# Nanobody variants against a DUF2190 family protein

Target, a DUF2190 family protein: MAAPNIVNVATITAKTDTLKLTGTSAVALLSNAASSGKVLKVNSLVVANIDGTSAATITVGIYPQDDIGGTPVLLASTISVPADASLVVIDKNMGLYLEEDTSIGVTASAADDLACTITYEELS

Starting nanobody, numbered sequentially along the chain: AVQLQASGGGFVQPGGSLRLSCAASGFYFSFHAMGWFRQAPGKEREFVSYIEGGQGTTYYEDSVKGRFTISRDNSKNTVYLQMNSLRAEDTATYYCAANFRGADYEDESYYGYWGQGTQVTVSS

Structure prediction before any mutation:
Amino acid sequence: MAAPNIVNVATITAKTDTLKLTGTSAVALLSNAASSGKVLKVNSLVVANIDGTSAATITVGIYPQDDIGGTPVLLASTISVPADASLVVIDKNMGLYLEEDTSIGVTASAADDLACTITYEELS
Amino acid sequence: AVQLQASGGGFVQPGGSLRLSCAASGFYFSFHAMGWFRQAPGKEREFVSYIEGGQGTTYYEDSVKGRFTISRDNSKNTVYLQMNSLRAEDTATYYCAANFRGADYEDESYYGYWGQGTQVTVSS
């Protein structure tokens, strides 16, 4: 499978996914499978602290395999999200793409405090 | 390549003890929650125990609580299952696995990497 020519794609599918972080282990927020034939154009990642009482930190990594495989390169490391606040970690102007066999992983410092919203386009 | 190598299984009489080990490589072990599952002959694979990567919170299936202890050593990239007071019903192949969702720790579909398993047989 070859990745699409992003100037002349056949299909663009827009998506929004959400994920509440209920533990303190790394979680695959967005994965692009090996041989998927797709590129994922990441438009935004917003992390909200929904606890209301305590700050918690978020770590966001780009993993060199799908489903958070391999050793990540961190886009954000232990960045504080104050109680009742939100943080934009990825915005559209960053030009972030996930090619085949890569993923975005997120890790919270505290259970049940942080929720993630990611918007992206599947290009094929 | 991700590898999970389970070991420590064997034959033991009821009431005995075994310690299973699962050596991990190919991913950032300290971030990942780890789980143990087992499959008895003719039965579906079932959850046994879970340990978080961050705070190290543990969970156990009800029938093993008080008898089994999960632990991890991040310096050795290894997760352990100490099994005490073994019963005939504990006879199974035991699998270690790495979680990529952090939630729903009993759902095996949220584990992206699986070991080959080690046989535990409890009989007189």

All structures here were modeled, so every effect on binding is a prediction rather than a measurement.

## Step 1: R101M

Against the target, R101M made for a worse predicted binder. The original CDR3 arginine only grazed target V27, and with methionine there the nanobody could not be placed reliably. The positive charge may have mattered, but so light a contact did not explain the result. The starting design remained the current lead.

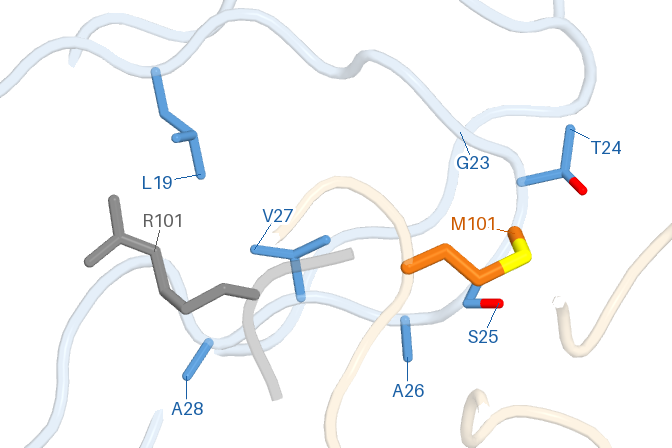
R101M laid onto the earlier design's pose near target L19 and G23 through A28, with the old side chain gray, the new one orange and target residues blue. These views use one predicted model apiece and draw its polar contacts as dashes; the discussion ignores those that don't recur across predictions.

## Step 2: N99Y/G102V

Introducing N99Y/G102V into CDR3 decreased the expected affinity. N99 had brushed target A26, and G102 had brushed target T22 and V27, while the variant had no dependable binding geometry. Both swaps added bulk and may have crowded the loop, though their effects could not be separated. Neither was kept.

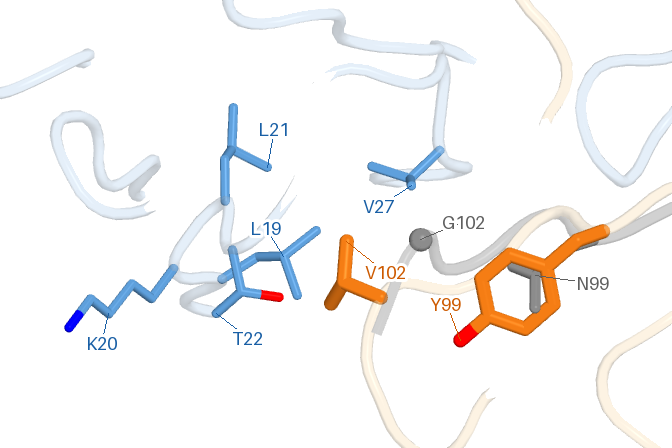
N99Y/G102V, shown with target L19, K20, L21, T22 and V27.

## Step 3: R101Y

With R101Y in the binder, binding was predicted to weaken. An aromatic ring replaced the arginine beside target V27, and the arrangement of the complex again became uncertain. Two different neutral replacements had now fared worse, hinting that arginine's charge or shape was useful. R101 stayed.

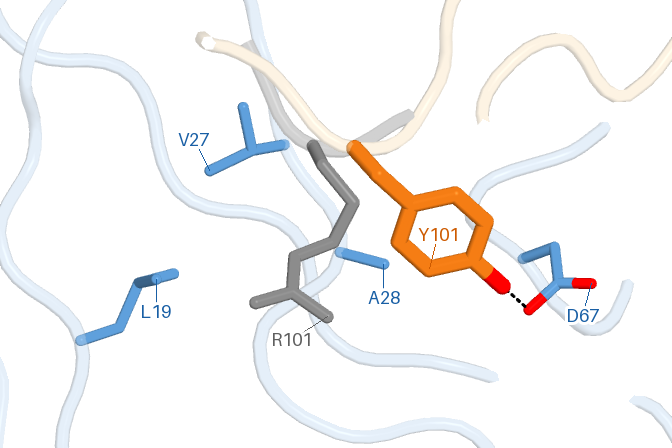
R101Y, shown with target L19, V27, A28 and D67.

## Step 4: Y113V

Due to Y113V, the modeled interaction was undermined. This CDR3 tyrosine had rested against target G69, where the lack of a side chain lets a flat ring approach the backbone. Valine was probably too short to do the same, although there was no trustworthy model of the complex to check. The swap was dropped.

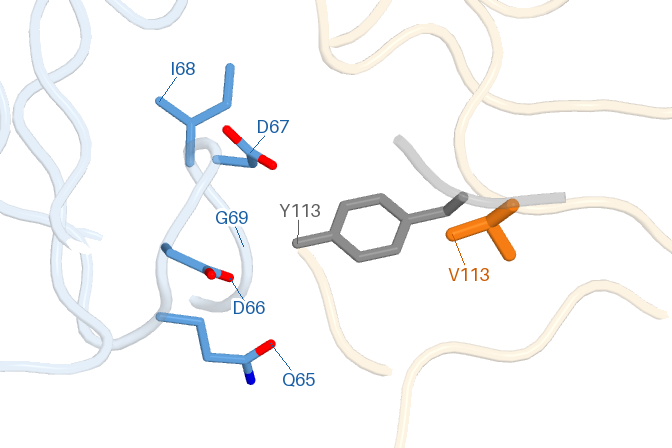
Y113V beside the target loop from Q65 to G69.

## Step 5: F100V

The F100V variant's predicted affinity was far higher than that of the current lead. Both versions of this CDR3 residue made a backbone-to-backbone hydrogen bond with target A28 and sat against target D67 and I68.

The differences appeared elsewhere. Binder E52 now packed against target G23, binder A103 met target T22, and binder Y113 hydrogen-bonded to the backbone of target D67. Plausibly, phenylalanine had been too bulky, and valine let the surrounding loops settle closer. This variant became the current lead.

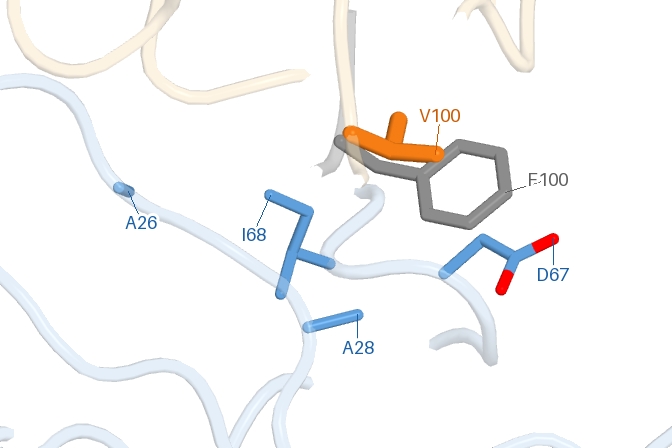
F100V, shown with target A26, A28, D67 and I68.

## Step 6: V100A

V100A made for a far worse binder in the predictions. Alanine kept the contacts with target A28, D67 and I68, but binder A103 lost its packing against target T22, and binder Y113 lost its bond to the target D67 backbone.

Smaller was therefore not always better. Valine seemed to supply enough bulk to support CDR3 without getting in the way, and it was retained.

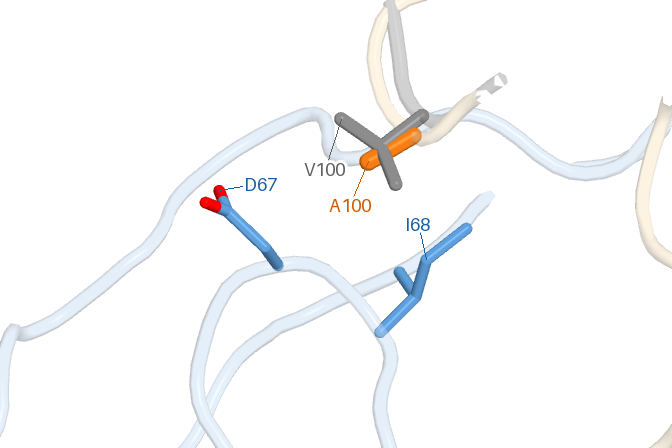
V100A beside target D67 and I68.

## Step 7: N99L

Introducing N99L increased the computed affinity. Asparagine had only skimmed target A26, whereas leucine made light contact with target A26, V27 and I68. Meanwhile, binder Q55 lost its backbone hydrogen bond to target T24, and binder V100 stopped packing against target I68.

An aliphatic side chain may have suited those nonpolar neighbors better than an amide, but the contacts alone did not account for the gain. N99L joined F100V in the current lead.

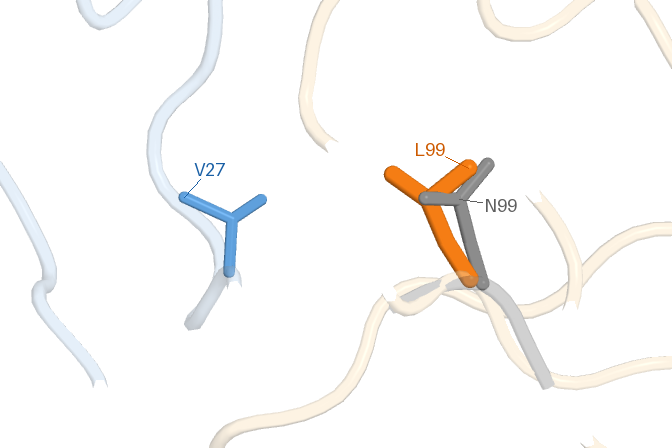
N99L beside target V27.

## Step 8: F31I/G102W

With F31I/G102W introduced, binding was expected to weaken sharply. In the current lead, F31 in CDR1 lay against target A26, P72 and L74. Isoleucine kept only the packing and backbone hydrogen bond with A26. In CDR3, G102's backbone had bonded to target T22, while tryptophan merely grazed T22 and V27.

Binder Y28 also lost its packing against target T71, and binder E52 traded its bonds to target S25 for one to T24, though binder Y113 gained packing against target D67. Losing the ring's reach, the glycine's flexibility or both could have been responsible. The pair was discarded.

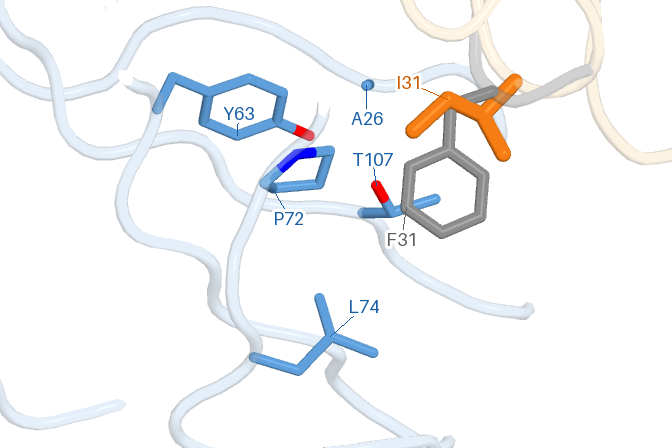
F31I, shown with target A26, Y63, P72, L74 and T107.

## Step 9: F27H/G102Q

Due to F27H/G102Q, the predicted interaction was severely undermined. Locally, both swaps added contacts. F27 in CDR1 had skimmed target I68, G69 and G70, and histidine hydrogen-bonded to the G70 backbone. In place of glycine's backbone bond to target T22, Q102 packed against target L19, L21, T22 and V27 and bonded to the backbones of K20 and T22. CDR2 also gained bonds to target T24.

However, binder G26 and Y28 lost their backbone bonds with target G70, and Y28 came away from target P72. This suggested that the seating of CDR1 mattered more than the added contacts, although neither swap could be blamed alone. The current lead was unchanged.

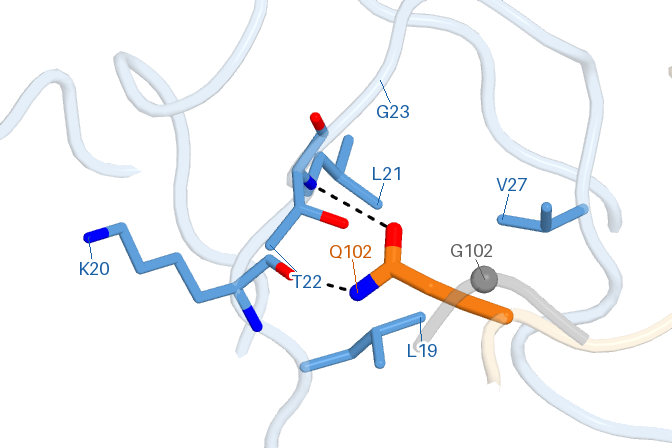
G102Q, shown with target L19 through G23 and V27.

## Step 10: G53L/Y113H

Compared with the current lead, the G53L/Y113H variant's modeled affinity was far lower. G53 in CDR2 had hydrogen-bonded through its backbone to target S25, and leucine replaced that bond with packing against target T24 and S25. Binder Y113 had bonded to the backbones of target D66 and D67, but the shorter histidine reached only D67.

Binder H32 lost its bond to the target I68 backbone, as did binder E52 with the backbones of target T24 and S25. A new bond from E52 to the T24 side chain and renewed packing of binder V100 against target I68 apparently could not compensate. Both swaps were left behind.

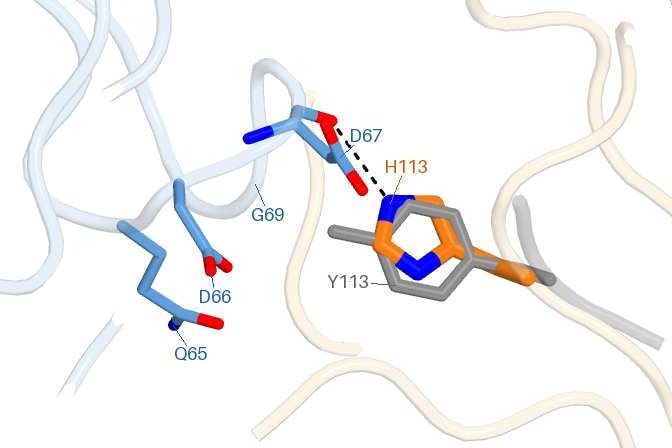
Y113H, shown with target Q65, D66, D67 and G69.

## Step 11: A33L/Q55N

A33L/Q55N made for a better predicted binder. Position 33 in CDR1 was in marginal contact with target S25 both before and after. In CDR2, Q55 had reached to the backbone of target S109, whereas N55 nestled against target T24 and hydrogen-bonded to it through both backbone and side chain.

Binder G54 gained a backbone bond with target T24, and binder A103 and Y105 gained bonds to target T22. The shorter amide may have fitted this threonine-rich loop better, but a contribution from L33 could not be excluded. Both swaps entered the current lead.

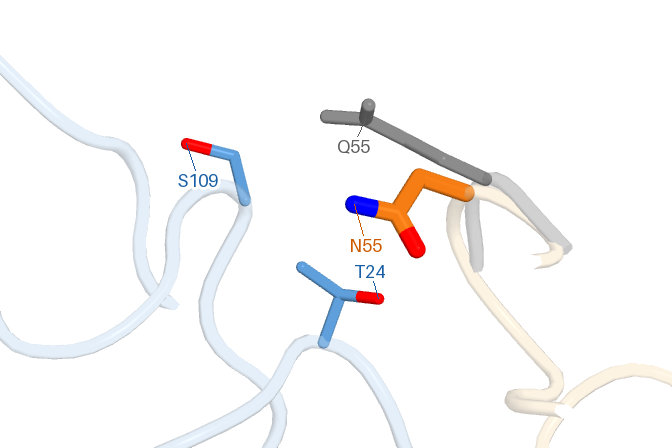
Q55N, shown with target T24 and S109.

## Step 12: Y28H

Introducing Y28H left the predicted affinity about the same. Histidine preserved this CDR1 position's backbone bond with target G70 and its packing against P72, giving up only the packing against T71. That contact therefore seemed dispensable. With no clear gain, Y28 stayed.

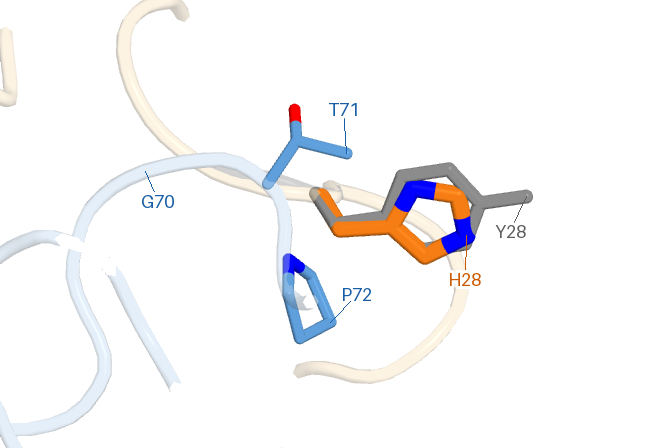
Y28H beside target G70, T71 and P72.

## Step 13: Y28W/Y105M

With Y28W/Y105M in place, binding was predicted to weaken. Tryptophan kept tyrosine's contacts with target G70, T71 and P72. In CDR3, Y105 had hydrogen-bonded to target T22 and the G23 backbone while lying against G23, and methionine only brushed those residues.

Losing the hydroxyl and ring of Y105 was the likelier cause, though the swaps were not tested separately. Neither was carried forward.

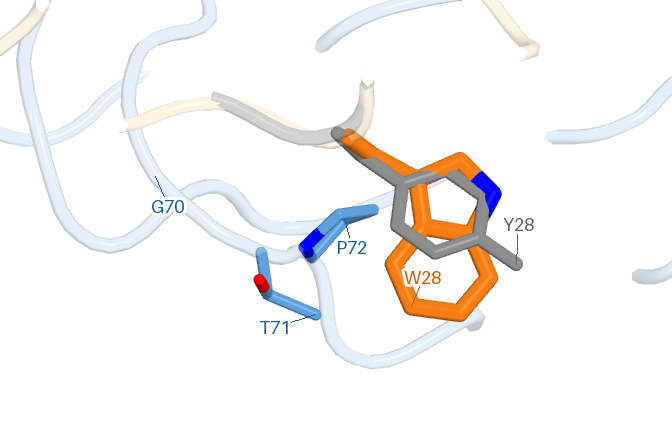
Y28W beside target G70, T71 and P72.

## Step 14: N55S

The modeled interaction was essentially undisturbed by N55S. Serine reproduced asparagine's packing and its backbone and side-chain hydrogen bonds with target T24, suggesting that a small hydroxyl could stand in for the amide. The current lead kept N55.

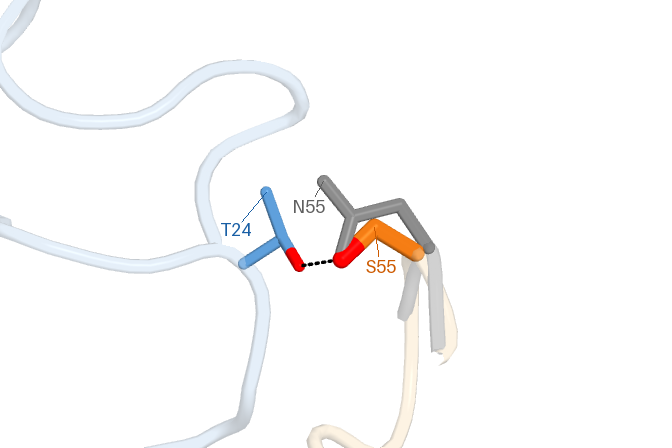
N55S beside target T24.

## Step 15: N55D

The N55D variant's expected affinity was about the same as the current lead's. Aspartate, similar in shape to asparagine, made the same contacts with target T24, and its negative charge brought no evident benefit or penalty. The swap was not adopted.

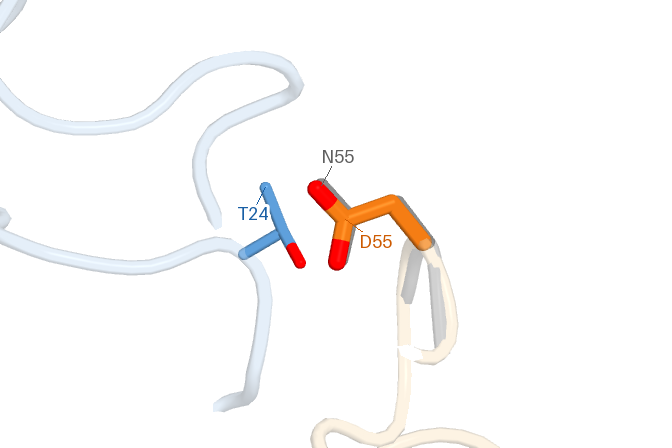
N55D beside target T24.

## The overall best and what the target wants

The best design was A33L/Q55N/N99L/F100V. It was predicted to bind far better than the start, with a confidently modeled interface.

Its sequence: AVQLQASGGGFVQPGGSLRLSCAASGFYFSFHLMGWFRQAPGKEREFVSYIEGGNGTTYYEDSVKGRFTISRDNSKNTVYLQMNSLRAEDTATYYCAALVRGADYEDESYYGYWGQGTQVTVSS

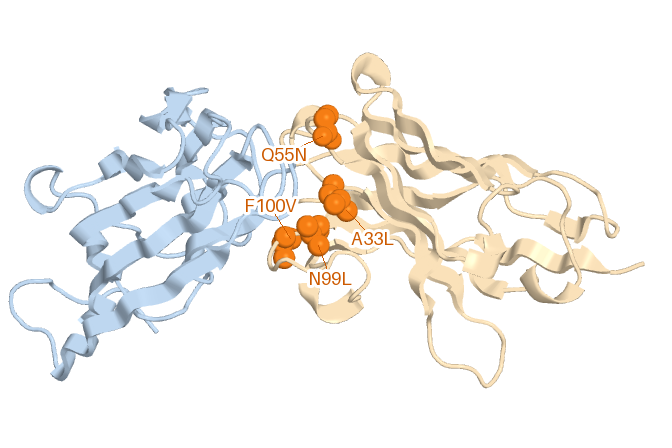
The whole final complex, with the target pale blue, the binder pale orange and the side chains of A33L/Q55N/N99L/F100V as orange spheres.

The predictions favored a binder that held two target stretches, T22 to A28 and D66 to P72, largely through hydrogen bonds involving backbone atoms.

In CDR1, they favored backbone bonds from G26 and Y28 to target G70, with either tyrosine or histidine serving at 28. F31 lay against target A26 and P72, and H32 held target I68. In CDR2, E52, G53 and G54 gripped target T24 and S25, alongside a short polar residue at 55, where asparagine, serine and aspartate did about equally well.

In CDR3, the clearest preference was for valine at 100 over both phenylalanine and alanine. The models also favored leucine at 99 and arginine at 101, which formed a salt bridge with target D67 in the final complex. Tyrosines at 105 and 113 supplied bonds to the target backbone.

The predictions argued against replacing R101 with a neutral residue or shortening Y113. Replacing F27, F31 or Y105, or enlarging G53 or G102, also looked unfavorable, though that evidence came only from paired swaps. Extra side-chain contacts were a poor trade in these models when CDR1 lost its hydrogen bonds to the target backbone.